The target is an archaeal PIN domain-containing protein.

Target sequence: MIAIDASALACFLLKEEGWREVGEALKEGALSPDLVLKEVSNAILKRFRRGEMSKEEVDAALQALSALTGRALKVEEETKYVEEAIKVAMDRGLTVFDAVYIVFSKGKNLRLMTADDRQAKAASEEGVEVRLIQAKR

Starting nanobody (VHH), numbered sequentially along the chain: QVQLVESGGGLVQAGGSLRLSCAASGFTLNDYIVAWYRQAPGKEREWVAAIVTVLDLSKYADSVKGRFTISRDNAKNTVYLQMNSLKPEDTAVYYCYVYGRGTYWGQGTQVTVSA

The two are predicted to dock like this:
């Protein structure tokens, strides 16, 4: 069981480098604030607007996200983490959105899976064990 | 060369069943999201079902939920669509669609459901 942020979840859905490692974590079960659904959906929309995805590709990615949710990926309302997240965001120079994943992981006593180096560093500084997804070297 | 070959279409009476197959060559389906789409004459192509193959998790359009089942056979590199309780409104060309590090469409297989 692992906490996952939007960067890692998008990596899986968009089949970016390292996506298989995220897939293995999802097989074992992942948790996240429900904010992750909005952030991943927005990442997909941005690719579509840039002409990087067709309508069918968007549909496939969103249907996959829907298939995962409530099963391989479980989400909780983010609101109970916001107050602590603001404090962490101030201390670490993060957005509140990024800090919510760190606070969530800490409160659940879970490792955080992320594909974002900056997120990984901040999580480690807050005492959260990190599983960083990186492209092949 | 990557290929997707759909098969299993045909003519069936309402209430009947068909099983469609989507066989892939040139890549492994388990690494992809596989979907079935259909297109009736004069209509836009519409999504029917999808499977996140590596996780064995599936989702269905409301119009087919409870009647259609998507499944896979990794040994045969094939995804299936089991279609039960068929209705005339299910008449369409059915396409296998694969999404991942590349995107591929099959050629389509005709399903015709007579009243």

All structures and binding outcomes here are computed predictions, not measurements.

The D31I+S58Y mutant is predicted to fall far short of the incumbent, which is the starting design. D31, in CDR1, lies against target W19 and forms a salt bridge with R20, while the backbone of S58, in CDR2, hydrogen-bonds to target R71. Isoleucine cannot keep the salt bridge, and tyrosine adds considerable bulk. The mutant cannot be placed reliably on the target, so its contacts are unknown.

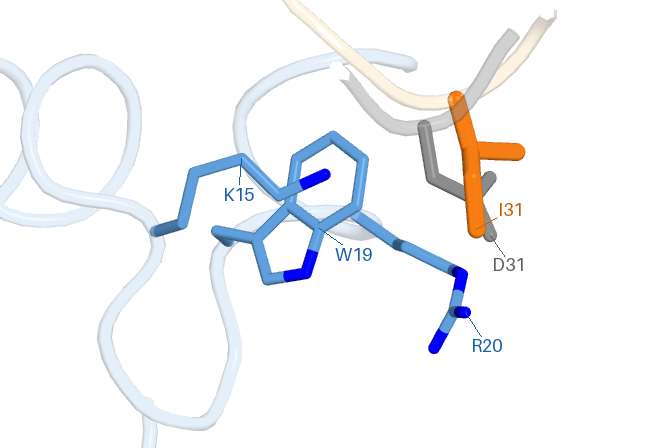
D31I beside target K15, W19 and R20, with the old side chain gray, the new one orange and target residues blue. Dashes in these pictures mark polar contacts in a single prediction; the text counts only contacts that most of the models share.

The I33K+R101N mutant shows much poorer predicted binding. In CDR1, I33 rests on target A64. K33 keeps that contact, reaches target L13 and hydrogen-bonds to the backbone of F12, and binder D31 gains a backbone hydrogen bond to target K15. Position 101, in CDR3, only grazes K15 before and after. The cost of putting a charge among nonpolar side chains may outweigh the added bonds, though losing the arginine could also matter.

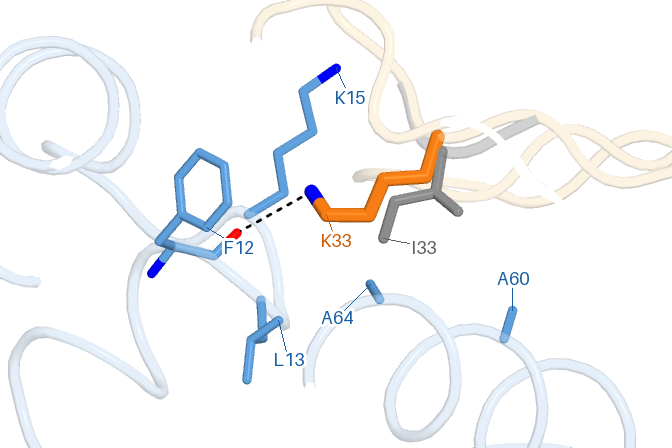
I33K with target F12, L13, K15, A60 and A64.

The affinity of I33Y+Y99K is estimated to be lower than the incumbent's. Y33 still meets target A64. In CDR3, Y99 lies across target E57, A60 and A61 and hydrogen-bonds to the backbone of L13, whereas K99 makes no lasting contact. Binder Y97 also loses its hold on target E56. A flexible lysine is probably a poor substitute for a ring on this helical surface.

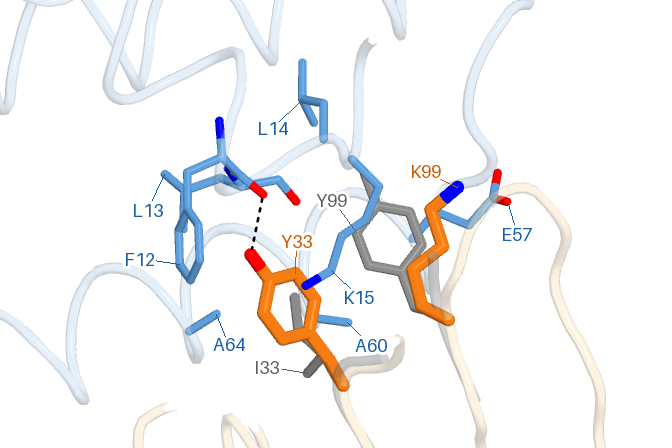
I33Y and Y99K with target F12, L13, K15, E57, A60 and A64.

L55F+Y97K is predicted to underperform the incumbent by a wide margin. L55, in CDR2, sits among target F12, L26, K27 and L68, a largely hydrophobic patch. Y97, in CDR3, leans on target E56 and hydrogen-bonds to the backbone of E57. No dependable binding geometry emerges for the mutant. Crowding by phenylalanine and loss of the tyrosine are both plausible causes.

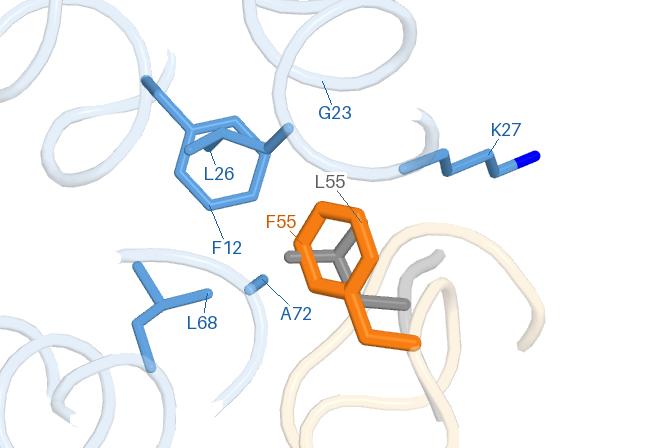
L55F with target F12, G23, L26, K27, L68 and A72.

D31N+Y99H shows poorer binding in the prediction. N31 stays against target W19 but, being neutral, gives up the salt bridge to R20. H99 preserves the hydrogen bond to the target L13 backbone and the contacts with E57 and A60, but the smaller ring no longer reaches A61. Binder T103 also loses its hydrogen bond to target E57. Both mutations are conservative, yet each thins the interface.

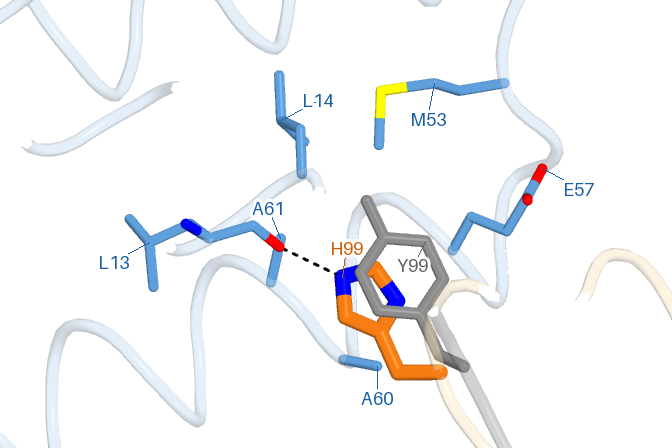
Y99H with target L13, M53, E57, A60 and A61.

For S58H+Y97G, estimated affinity is below that of the incumbent. H58 retains the hydrogen bond to target R71, which uses the binder's backbone and needs no particular side chain. G97 has nothing to replace the tyrosine's contacts with target E56 and E57. Binder Y99 picks up E56 but lets go of A61. The missing ring is the likelier cause of the decline.

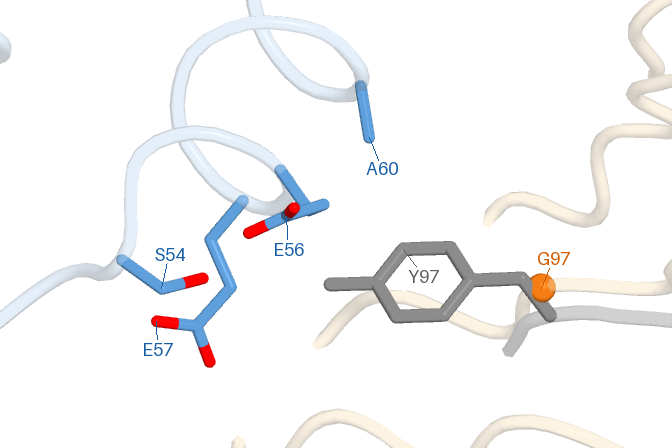
Y97G with target S54, E56, E57 and A60.

The predicted binding of D31E+K59A parallels the incumbent's. E31 keeps both the contact with target W19 and the salt bridge to R20. K59, in CDR2, hydrogen-bonds to target S66 and lies along S66 and A67, while A59 merely brushes Q63 and A67. Unless the two mutations offset each other, either acid serves at 31 and the lysine contributes little. Neither mutation is kept.

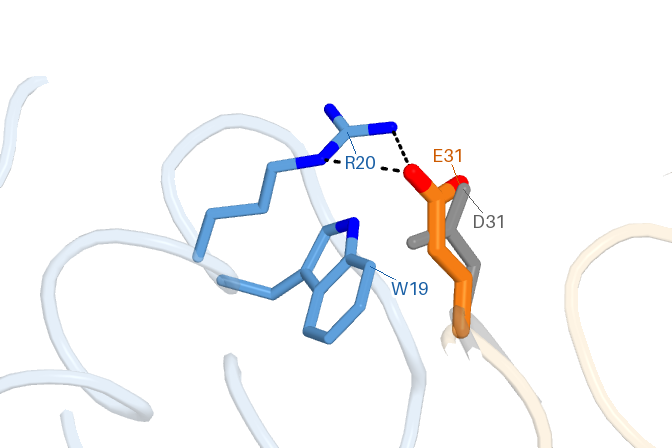
D31E with target W19 and R20.

V54I+Y97V shows weaker modelled binding. In CDR2, V54 touches target F12, and the longer I54 extends to W19 as well. V97, like glycine, fails to engage the target, and binder Y99 again trades target A61 for E56. The repeated pattern suggests that Y97 both supplies its own contacts and helps position Y99.

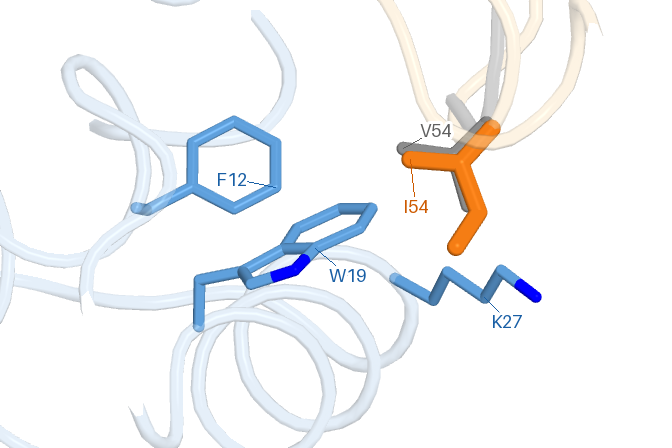
V54I with target F12, W19 and K27.

The affinity of D31V+K59R is estimated to fall below the incumbent's. V31 loses the salt bridge to target R20 and most of the contact with W19. R59 keeps the lysine's interactions and adds a hydrogen bond to target Q63, while binder Y99 and G100 gain contacts with target K15. These additions apparently do not compensate: every mutant lacking an acid at 31 has fared worse, although always with a second mutation present.

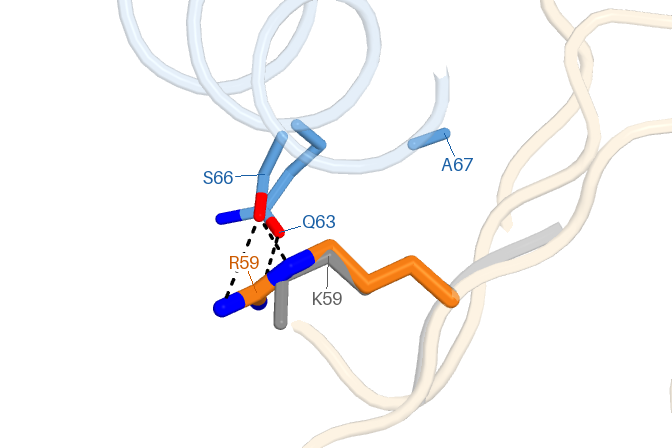
K59R with target Q63, S66 and A67.

V52S+S58H is predicted to trail the incumbent badly. V52, in CDR2, bridges target F12 and A64, and serine puts a small polar group in that nonpolar spot. The mutant has no reliable placement on the target. Since the earlier S58H mutant still docked with its bond to target R71 intact, suspicion falls mainly on V52S.

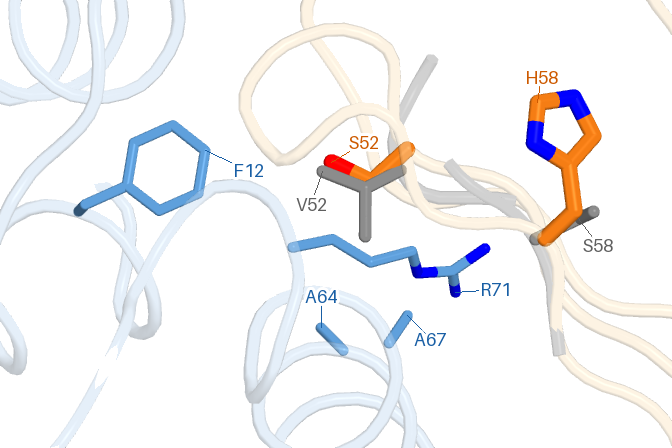
V52S and S58H, laid onto the earlier design's pose, with target F12, A64, A67 and R71.

K59M+G100W shows far poorer computed binding. M59 lies along target Q63, S66 and A67 but cannot make the lysine's hydrogen bond. In CDR3, G100 lightly touches target K15, and W100 finds no stable partner. Binder D31 and framework W47 gain hydrogen bonds to target K15 and Q63 respectively, but binder Y99 loses target A61, and T103 loses its bond to E57. Because alanine seemed tolerated at 59, the likelier explanation is that tryptophan disturbs a loop shape that glycine allows.

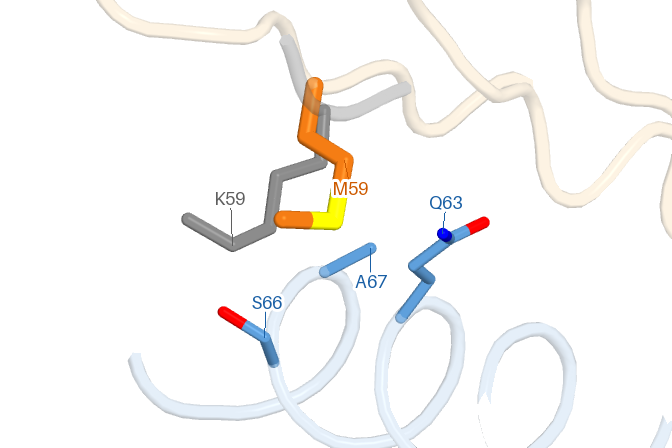
K59M with target Q63, S66 and A67.

The affinity of T28N+T103S is estimated to be much higher than the incumbent's. Position 28, in CDR1, stays clear of the target as either residue. In CDR3, S103 drops threonine's methyl but keeps the hydroxyl, still touching and hydrogen-bonding to target E57. These unchanged contacts do not explain the gain, and neither mutation can be credited alone. Both are carried forward in the new incumbent.

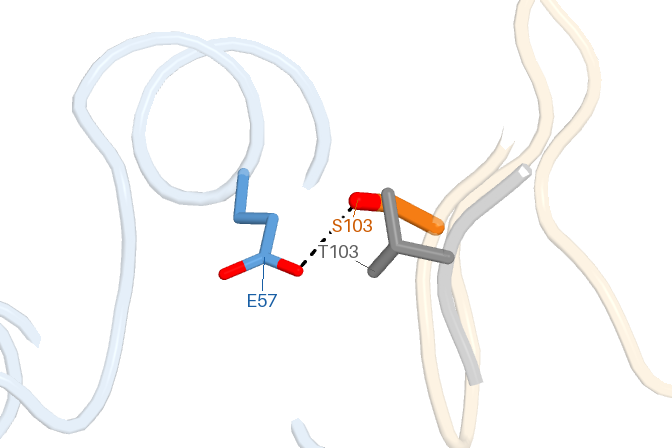
T103S with target E57.

V54T+L55Q is predicted to underperform this incumbent. T54 moves from target F12 to W19. Q55 keeps target F12 and L68 and adds a hydrogen bond to the backbone of G23, but loses L26 and K27. Both mutations bring polar groups to the hydrophobic patch, and the new bond probably does not repay the lost nonpolar contact.

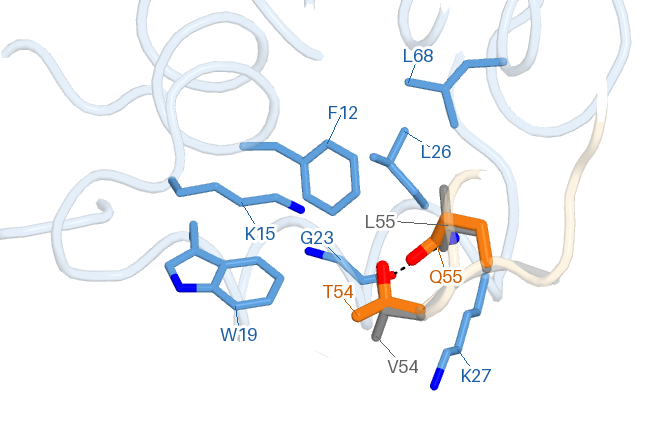
L55Q and V54T with target F12, W19, G23, L26, K27 and L68.

N30L+I33V shows better predicted binding. L30, in CDR1, only skims target W19, as the asparagine did. V33 is shorter than isoleucine and lightly touches target A60 and A64, and binder W47 gains a hydrogen bond to target Q63. A smaller residue at 33 may let the surfaces settle together, consistent with the poorer lysine and tyrosine mutants, but the effect of L30 cannot be separated out. Both mutations join the incumbent.

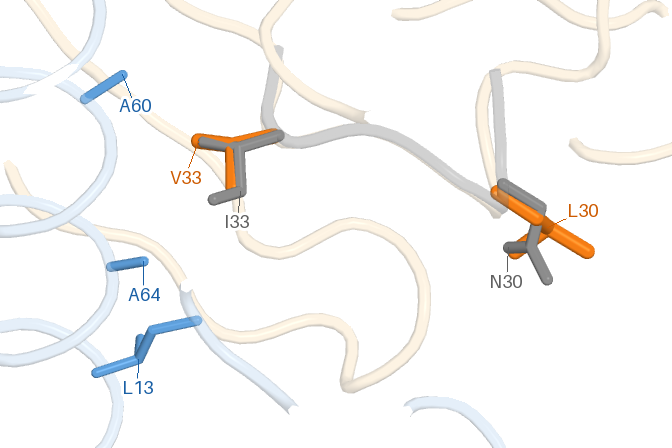
I33V and N30L with target L13, A60 and A64.

The estimated affinity of V54F+L57I is close to the incumbent's. F54 leaves target F12 and spreads over W19, R20, G23, E24 and K27. In CDR2, L57 contacts target L68 and R71, and I57 exchanges L68 for A67. Binder Y37 gains a hydrogen bond to target D59, while W47 loses its bond to Q63. The gains and losses seem to cancel, and the incumbent stays.

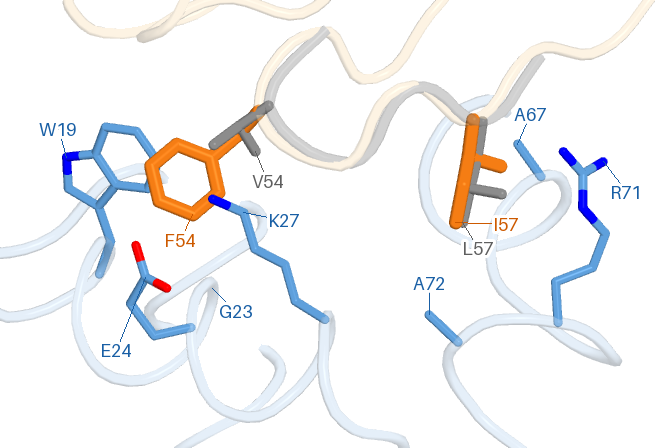
V54F and L57I with target W19, G23, E24, K27, A67 and R71.

V52W+S58W is predicted to bind far less well than the incumbent. Large indole rings replace the valine against target F12 and A64 and the serine beside R71, and the prediction does not settle on a trustworthy complex. Crowding is a reasonable inference. Together with the serine mutant, this suggests that position 52 needs both modest size and nonpolar character.

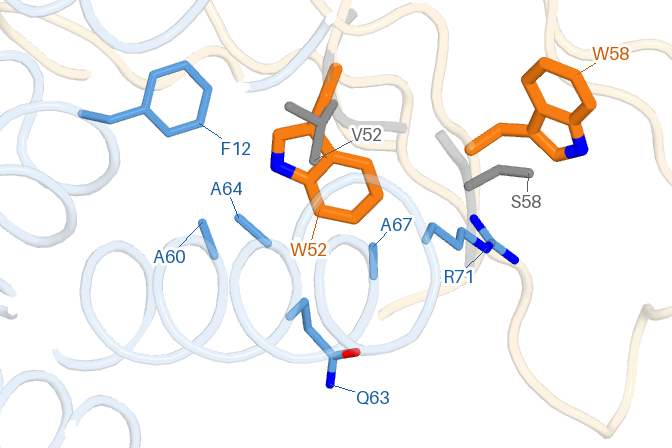
V52W and S58W with target F12, A60, Q63, A64, A67 and R71.

The best design overall carries T28N+N30L+I33V+T103S, and its predicted binding is far better than that of the starting nanobody. Its confidently modelled interface also includes a salt bridge from binder R101 to target E17 and a contact between binder Y99 and target M53.

Final sequence: QVQLVESGGGLVQAGGSLRLSCAASGFNLLDYVVAWYRQAPGKEREWVAAIVTVLDLSKYADSVKGRFTISRDNAKNTVYLQMNSLKPEDTAVYYCYVYGRGSYWGQGTQVTVSA

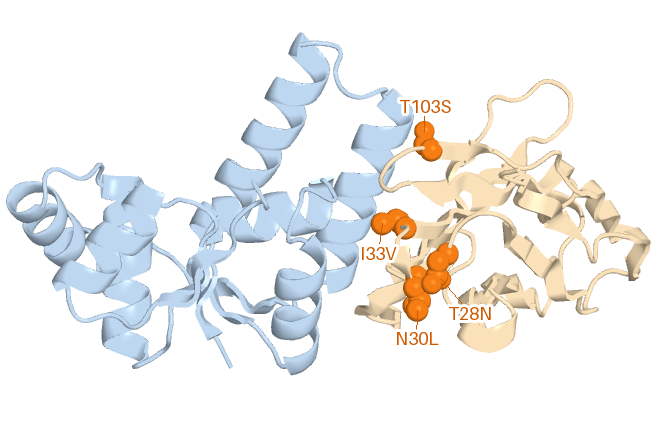
The final complex, with the target pale blue, the binder pale orange and side chains that differ from the start shown as orange spheres.

Against this target, the predictions favor a nonpolar CDR2 face over the patch around target F12 and L68, with valine at binder position 52, leucine at 55 and hydrophobic residues at 54 and 57. In CDR1 they favor an acid at 31 to pair with target R20 and a small aliphatic residue at 33 near A64. In CDR3 they favor tyrosines at 97 and 99 along the target helix from E56 to A61, glycine at 100, and a small hydroxyl side chain at 103 for target E57. Binder position 59 appears forgiving, and 58 binds through its backbone.

The predictions disfavor polar groups in the hydrophobic patch, loss of the acid or either tyrosine, and bulky side chains at 33, 52, 58 or 100. Extra hydrogen bonds alone are no sign of improvement. Since all mutations were tested in pairs, each of these preferences remains an inference.